User: The target is a DUF6673 domain-containing protein.

Target sequence: MQINGVTLNFSFFDPDFEEGKKAYLKELEEISKLGDTGTEPDAIRQQCDTVKHLFDVTFGEGTGEKVCGTGHDHLLCLEAYEALLNEQIRQCERYRAVKERLGMKGTE

Starting antibody Fv, numbered sequentially along each chain: VH: QVQLQESGAGLVKPSETLSLTCGVAGGFLRFFFWSWIRQPPGKGLEWIGEIMFVISTKYNPSLKSRVTISVDTSKSQFSLKLSSVTAADTAVYYCARNLVSDGGRLIALYWGQGTLVTVSS VL: DIQMTQSPSILSASVGDRVTITCRASQSESYGVAWYQQKPGKAPTLVIYDDDTLESGVPSRFSGTESGTEFTLTISSLQPDDFATYYCQQVFYYGRTFGQGTKLEIK

Predicted complex (target, then binder):
């Protein structure tokens, strides 16, 4: 997939991506626990850093800056986060649909 | 933990617009899917629609022509507008925060308390 | 769109009983379900997601299964706190449709 012109190997059902998948899912769980962190500018910076960290743990250090830039562009970071979550959803739906057509019940 | 609270007029006249807001505390409004669900008295749950962050919306096809879901990030609120209401739109309205499960499915994990809206002359 | 049909509409049971609630999708393809519990005057709460995964804090007496278009919620030994209305929901796919509900009552 590409996000903001960066090619990413997001392959949720590829065993060569298993470490990245585990890091991704763990980080999404940590994100689910976050709350507001003060003023609006501080919250924007935290949200951007959170998105960059998600890309870094998923794809390797430095990926968050490549995708979101070196600053705190809130729109770029939110769009990148949305794109990544939508790709997870899309891959999971495709995998379930293929398993159903092939009769592969209960395979994860 | 995220706290959700619905607010708005509890009585709306037929043909007018139902308008509700959901106040969000303790969470990043922009990082999650936010949804509206309703329940007519004595009946089941009906998904109305959702908004991802402040960018993407999806609506129940049966309501799509009348529904708008939007976000006001300055107030940490998201809202529902349902136009041209009838008595059939009388229901308890819930706001909820959705999460993406490990299986890539949207689940409504955190719910507001619900607010009754009655459509009557 | 997928219609989700729950059965039974009302289920009467005693404490200690094993009970099963069924939700059937109108289409042959499996899209997965979540199960919600709702007590009178309260918002629903998540019990099971991704067909068979228990939400955190849900007792192990709850379980879910999937077979084709048929999804089940089972309570292996019914407790007083389990008397409520249960909803299945088709999730992830367009038309995030709820079943009509099953009211689980004391016999």
């Amino acid at each position: 997939m590409q996000i903001n012109g960066v090619t990413l190997n997001f392959s949720f059902f590829d065993p060569d991506f298993e470490e990245g998948k585990k890091a991704y899912l763990k980080e999404l769980e940590e994100i689910s626990k976050l709350g507001d962190t003060g003023t609006e500018p501080d919250a924007i910076r935290q949200q951007c850093d959170t998105v960059k960290h998600l890309f870094d743990v998923t794809f390797g250090e430095g990926t968050g800056e490549k995708v979101c830039g070196t600053g705190h562009d809130h729109l770029l970071c939110l769009e990148a986060y949305e794109a990544l979550l939508n790709e997870q959803i899309r891959q999971c739906e495709r995998y379930r649909a293929v398993k159903e057509r092939l009769g592969m019940k209960g395979t994860e | 933990q995220v706290q959700l609270q619905e607010s708005g007029a509890g009585l709306v006249k037929p043909s007018e617009t139902l308008s509700l807001t959901c106040g969000v505390a303790g969470g990043f409004l922009r990082f999650f899917f936010w949804s509206w669900i309703r329940q007519p008295p004595g009946k089941g749950l009906e998904w109305i629609g959702e908004i991802m962050f402040v960018i993407s919306t999806k609506y129940n096809p049966s309501l799509k022509s009348r529904v708008t879901i939007s976000v006001d990030t300055s107030k940490s609120q998201f809202s529902l507008k349902l136009s041209s209401v009838t008595a059939a739109d009388t229901a308890v309205y819930y706001c909820a925060r959705n999460l993406v499960s490990d299986g890539g499915r949207l689940i409504a994990l955190y719910w507001g308390q619900g607010t009754l809206v009655t459509v009557s002359s | 769109d997928i219609q989700m049909t729950q059965s039974p509409s009302i289920l009467s049971a005693s404490v200690g009983d094993r009970v099963t609630i069924t939700c059937r999708a109108s289409q042959s393809e499996s899209y997965g379900v979540a199960w919600y519990q709702q007590k009178p005057g309260k918002a629903p709460t998540l019990v099971i997601y991704d067909d068979d995964t228990l939400e955190s804090g849900v007792p192990s007496r709850f379980s879910g299964t999937e077979s084709g278009t048929e999804f089940t919620l089972t309570i292996s030994s019914l407790q007083p706190d389990d008397f409520a209305t249960y909803y299945c929901q088709q999730v992830f796919y367009y038309g995030r449709t709820f079943g009509q509900g099953t009211k689980l009552e004391i016999k």

All structures and binding effects here are computed predictions rather than measurements.

What do light-chain S30I and F92P do?

Advisor: The pair is predicted to be neutral, so the starting sequence remains the working design. Light-chain Ser30 grazes target Glu100, and light-chain Phe92 rests against target Ile89 and Glu93. Neither replacement keeps a steady contact, suggesting that these interactions contribute little here.

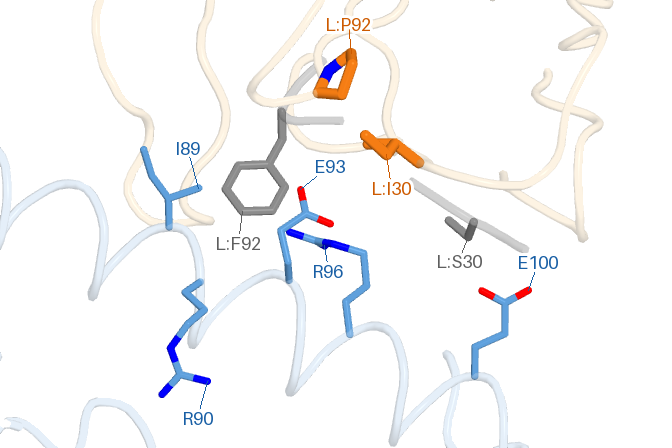
Light-chain F92P and S30I, with old side chains in gray, new ones in orange, and target residues including Ile89, Glu93 and Glu100 in blue. Each close-up shows one of several predicted models, with close polar atoms joined by dashes; the description keeps to bonds found in a majority of the models.

User: What about heavy-chain F31Y and S101N?

Advisor: The calculation disfavors them. Heavy-chain Phe31 sits among target Ile31, Gln47, Thr50, Val51, Leu78 and Tyr81, while the heavy-chain Ser101 backbone hydrogen-bonds to target Gln88. The variant cannot be placed reliably, but a tyrosine hydroxyl may suit that largely nonpolar pocket poorly.

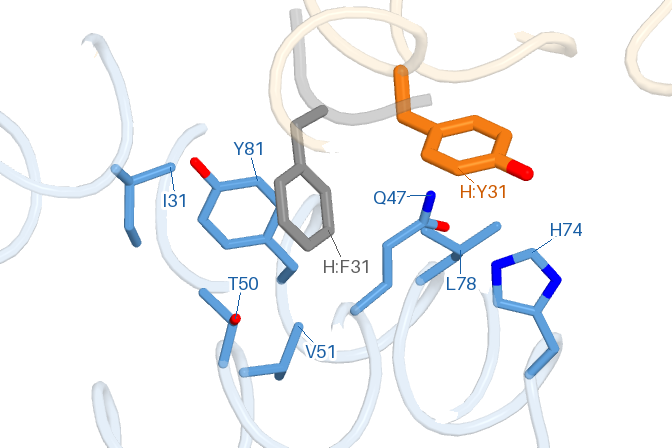
Heavy-chain F31Y overlaid on the earlier pose, near target Ile31, Val51, Leu78 and Tyr81.

User: And heavy-chain F31L, M52F and F53I?

Advisor: The modelled interaction gets stronger, and this becomes the working design. Heavy-chain Leu31 keeps much of the pocket packing, and its backbone hydrogen-bonds to target Tyr81. In CDR-H2, Phe52 touches target Glu82 as methionine does but also reaches Leu85, while heavy-chain Ile53 trades target Glu82 for Leu78. Better hydrophobic matching is plausible, though no single mutation can be credited.

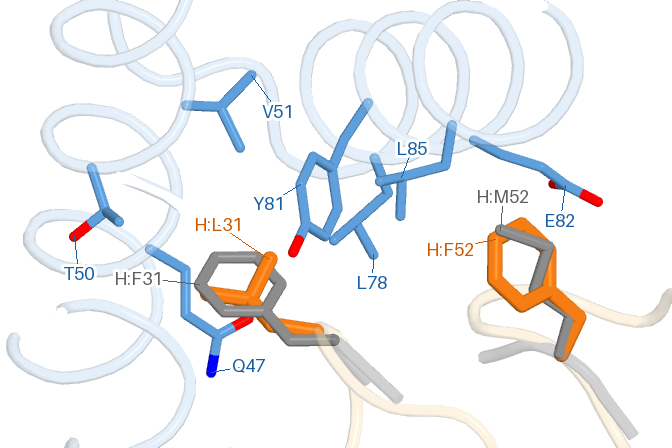
Heavy-chain F31L and M52F with target Gln47, Tyr81, Glu82 and Leu85.

User: How do heavy-chain G26Q and L31T fare with light-chain F92H?

Advisor: They are predicted to be strongly deleterious. Heavy-chain Gly26 and light-chain Phe92 only brush the target, whereas heavy-chain Leu31 occupies the pocket. Small, polar threonine may fill it badly, but there is no dependable model of the complex to show this.

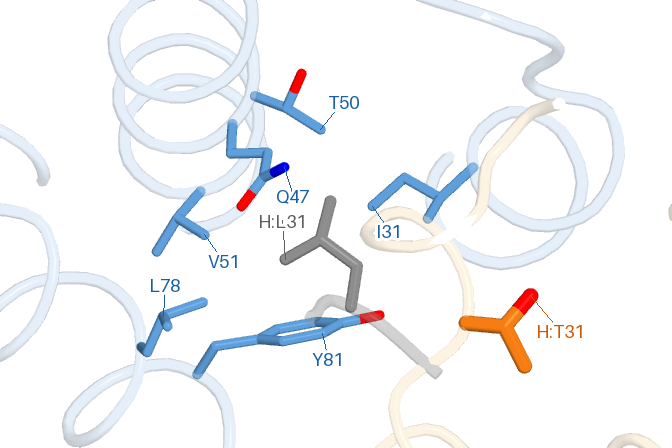
Heavy-chain L31T overlaid on the earlier pose, near target Ile31, Gln47, Thr50 and Tyr81.

User: What happens with heavy-chain G26Y and F32I?

Advisor: The modelled interaction gets much weaker. Heavy-chain Phe32 lies against target Ile31 and Ser32, and heavy-chain Gly26 skims target Asp36. Losing the flat ring or replacing a flexible glycine could disturb CDR-H1, though the variant's placement is uncertain.

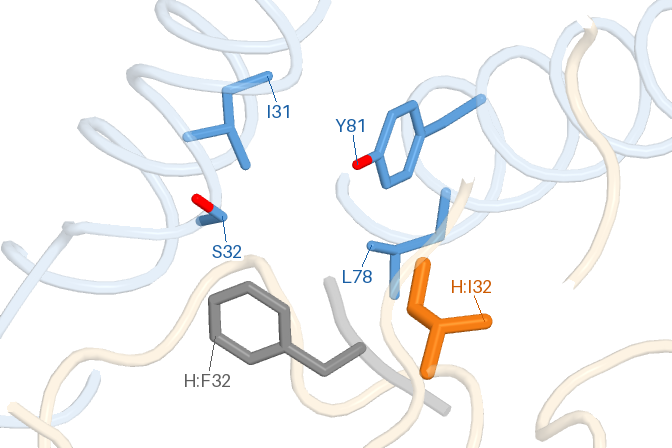
Heavy-chain F32I overlaid on the earlier pose, near target Ile31 and Ser32.

User: What about heavy-chain F52V and L99T?

Advisor: This variant is disfavored by the calculation. Heavy-chain Val52 keeps target Glu82 but loses Leu85, and heavy-chain Thr99 hardly reaches target Ser32, which leucine contacts. Both side chains may be too short, and new packing elsewhere does not compensate.

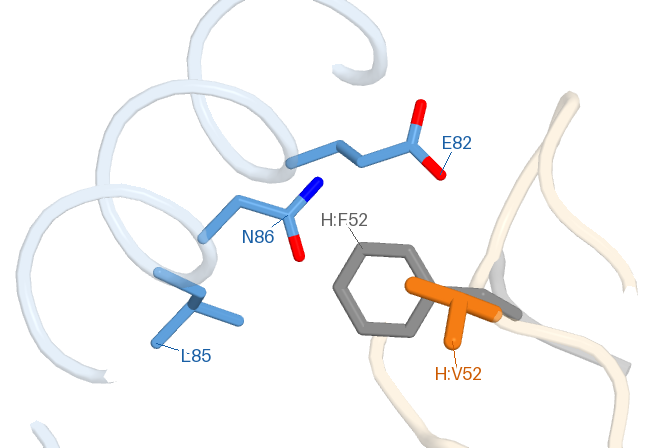
Heavy-chain F52V with target Glu82, Leu85 and Asn86.

User: And heavy-chain L31H and F32Y with light-chain Y93E?

Advisor: The calculation strongly disfavors them. No reliable binding geometry emerges. Both heavy-chain mutations add polarity where nonpolar side chains meet target Ile31, and the light-chain mutation puts an acid near target Glu93. Any of these could contribute.

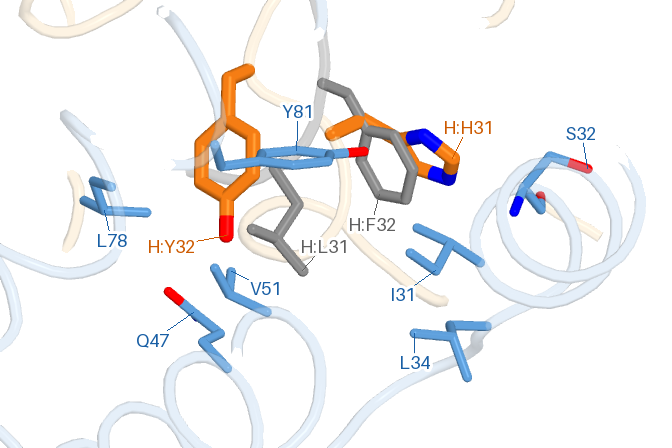
Heavy-chain L31H and F32Y overlaid on the earlier pose, near target Ile31, Ser32 and Tyr81.

User: What do heavy-chain I55E and G104F do?

Advisor: The modelled interaction gets much stronger, and both enter the working design. In CDR-H3, Gly104 only skims target Gln88, Ile89 and Cys92, whereas Phe104 settles against Cys92. Heavy-chain position 55 has no steady contact before or after. The antibody shifts, gaining CDR-H1 packing on target Leu34, Thr39 and Leu85 while losing some CDR-H3 contacts. A ring covering exposed helix surface is a plausible cause, but its effect is not isolated.

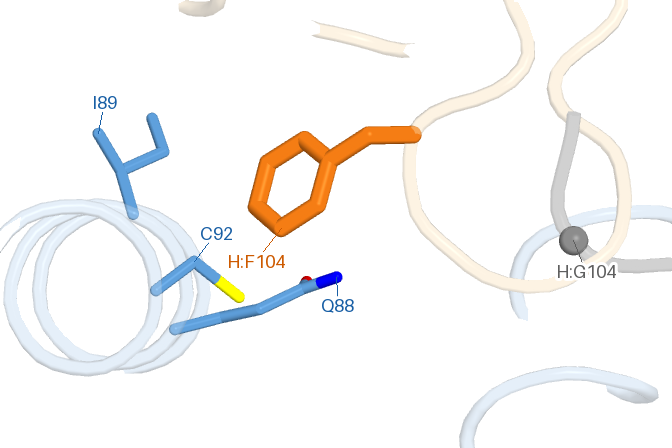
Heavy-chain G104F with target Gln88, Ile89 and Cys92, the old binder overlaid on the new pose.

User: How about heavy-chain G103A with light-chain T53K?

Advisor: They are predicted to be beneficial and are carried forward. Where glycine makes only glancing contacts, heavy-chain Ala103 meets target Ile89 and hydrogen-bonds through its backbone to target Gln88. Alanine may also steady the loop. Light-chain Lys53 just reaches target Glu29, unlike threonine, and that glutamate gains a backbone hydrogen bond with heavy-chain Val100 and packing from light-chain Tyr49.

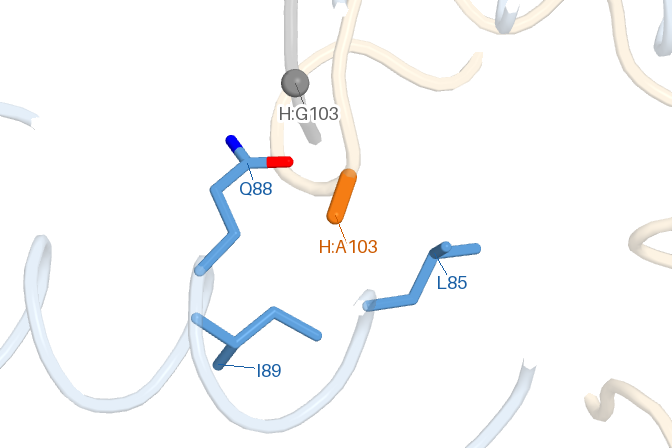
Heavy-chain G103A with target Leu85, Gln88 and Ile89, the old binder overlaid on the new pose.

User: And heavy-chain S101D with light-chain Y49N?

Advisor: The modelled interaction gets weaker. Light-chain Tyr49, a framework residue, hydrogen-bonds to target Glu29 and Lys33, while the shorter asparagine only grazes Glu29. Heavy-chain Asp101, like serine, lightly touches that glutamate but brings a negative charge. Lost bonds and repulsion may both matter.

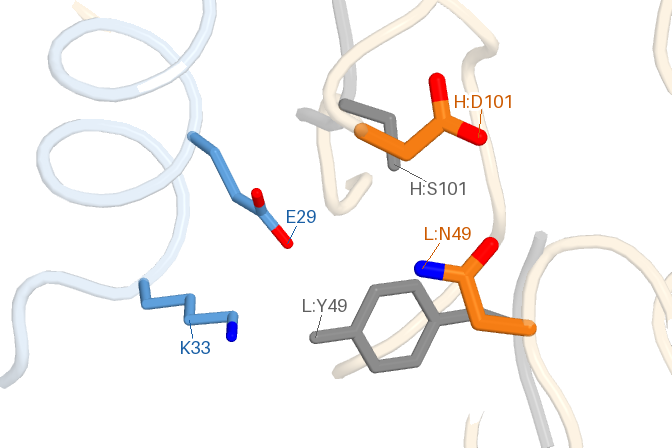
Light-chain Y49N and heavy-chain S101D with target Glu29 and Lys33.

User: What about heavy-chain D102V and F104G with light-chain E55H?

Advisor: This combination is predicted to be strongly deleterious. Removing the heavy-chain Phe104 ring gives up packing against target Ile89, Cys92 and Glu93, and light-chain His55 loses glutamate's salt bridge to target Lys33. Heavy-chain Val102 retains contact with target Leu25. The antibody also shifts, and either loss could be responsible.

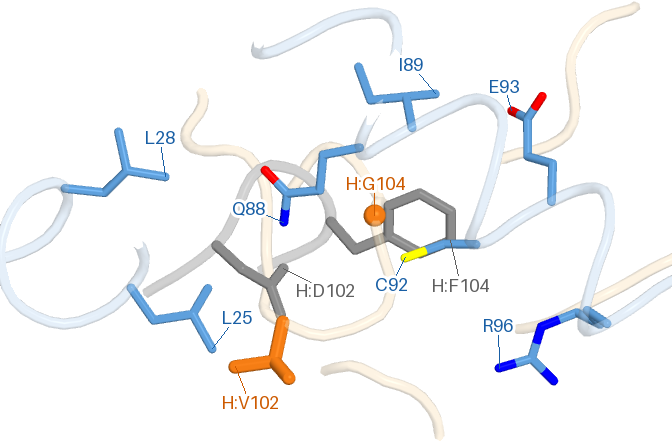
Heavy-chain F104G and D102V with target Leu25, Ile89, Cys92 and Glu93.

User: How do heavy-chain G26W and light-chain Y31D fare?

Advisor: They are predicted to be neutral, so the working design stands. Heavy-chain Trp26 leans on target Glu40, where glycine only skims target Asp36, and light-chain position 31 has no steady contact either way. Extra bulk against a charged residue apparently offers little here.

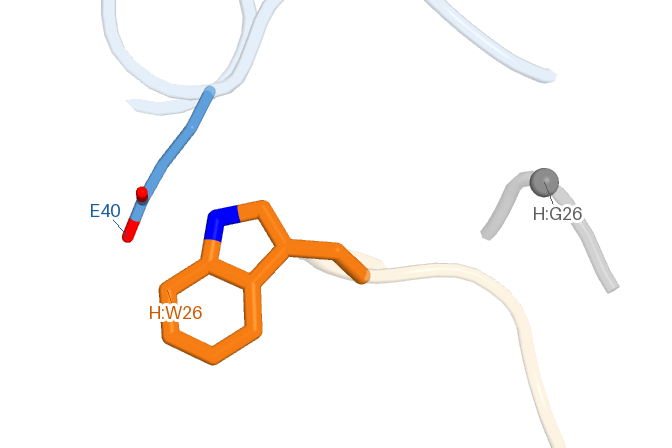
Heavy-chain G26W with target Glu40, the old binder overlaid on the new pose.

User: And heavy-chain F32H and S56R with light-chain E29D?

Advisor: The calculation disfavors this set. Heavy-chain His32 gains a hydrogen bond to the target Ile31 backbone but loses target Leu34. Heavy-chain Arg56 exchanges a hydrogen bond to target Glu82 for one to Asn86. Light-chain Asp29, shorter than glutamate, loses the salt bridge to target Arg96 and the contacts with Gly106. The new bonds seem not to repay these losses.

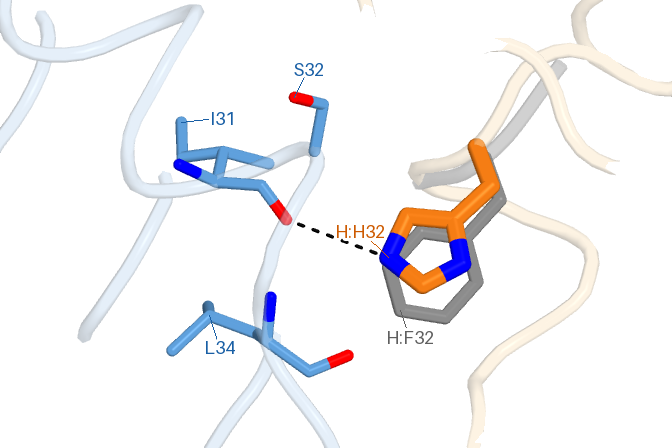
Heavy-chain F32H with target Ile31, Ser32 and Leu34.

User: What happens with heavy-chain S56N and S101T?

Advisor: The pair is favored by the calculation and joins the working design. Heavy-chain Ser56 hydrogen-bonds to target Glu82, whereas Asn56 bonds to both Glu82 and Asn86, as suits an amide that can donate and accept. Heavy-chain Thr101, like serine, only brushes target Leu25 and Glu29. A close approach between light-chain Asp50 and target Glu29 also disappears, so reduced repulsion may contribute.

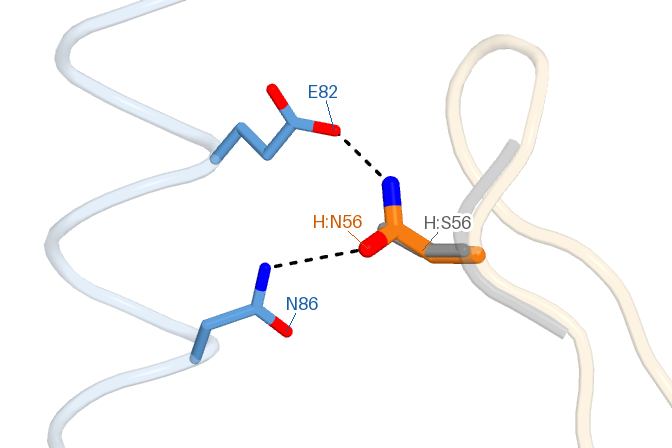
Heavy-chain S56N with target Glu82 and Asn86.

User: What about heavy-chain L29K and L31T?

Advisor: They are predicted to be deleterious. Heavy-chain Lys29 trades packing against target Gln47 for a backbone hydrogen bond to target Asp36. Heavy-chain Thr31 only grazes target Leu34 and Gln47, giving up leucine's pocket contacts. This again suggests that the pocket needs a larger hydrophobic occupant.

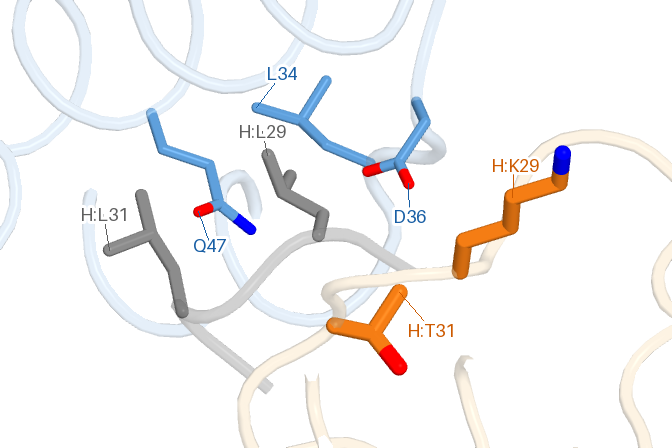
Heavy-chain L31T and L29K with target Leu34, Asp36 and Gln47, the old binder overlaid on the new pose.

User: And heavy-chain I53S with light-chain Y93R?

Advisor: The modelled interaction is essentially unchanged, and neither is kept. Heavy-chain Ser53 touches target Glu82 as isoleucine does. Light-chain Arg93 turns a faint contact with target Glu93 into a salt bridge, but heavy-chain Asn56 loses its bond to target Glu82, so gains and losses may cancel.

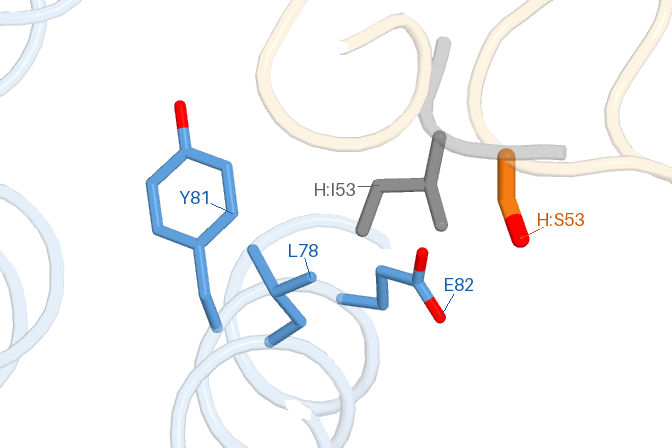
Heavy-chain I53S with target Leu78, Tyr81 and Glu82.

User: Which design comes out best overall?

Advisor: It carries heavy-chain F31L, M52F, F53I, I55E, S56N, S101T, G103A and G104F, plus light-chain T53K. Its interface is confidently modelled, and its predicted interaction is much stronger than the starting design's.

Final sequence: VH: QVQLQESGAGLVKPSETLSLTCGVAGGFLRLFFWSWIRQPPGKGLEWIGEIFIVENTKYNPSLKSRVTISVDTSKSQFSLKLSSVTAADTAVYYCARNLVTDAFRLIALYWGQGTLVTVSS VL: DIQMTQSPSILSASVGDRVTITCRASQSESYGVAWYQQKPGKAPTLVIYDDDKLESGVPSRFSGTESGTEFTLTISSLQPDDFATYYCQQVFYYGRTFGQGTKLEIK

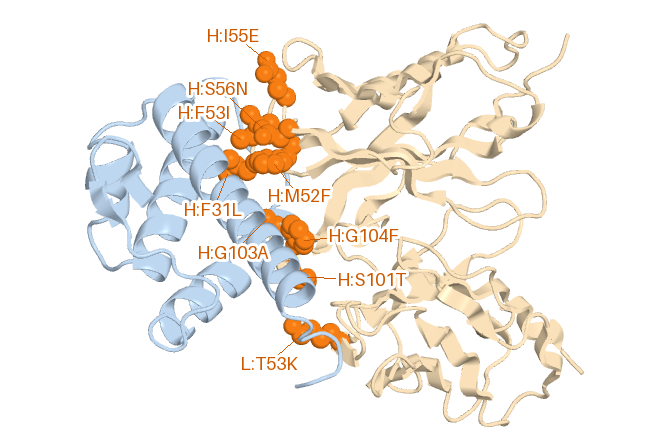
The final complex, with the target in pale blue, the binder in pale orange and side chains that differ from the start as orange spheres.

User: What does this target want from a binder?

Advisor: The predictions favor hydrophobic packing along its helices, supported by well-matched polar contacts. Because the mutations come in groups, individual preferences are inferences.

On the heavy chain, they favor leucine at 31 in the pocket around target Ile31, Val51 and Tyr81. Phenylalanine suits heavy-chain 32 against target Ser32 and Leu34, 52 against target Leu85, and 104 against target Ile89 and Cys92. Heavy-chain Leu99 and the small Ala103 add packing, while heavy-chain Asn56 bridges target Glu82 and Asn86.

On the light chain, they favor keeping side chains long enough to reach charged partners: Tyr49 for target Glu29, Glu29 for target Arg96, and possibly Glu55 for target Lys33.

The calculations argue against polar replacements at heavy-chain 31 and 32, shrinking the contacting aromatic residues, and adding negative charge near target Glu29. An extra salt bridge or bulky contact does not guarantee a predicted gain.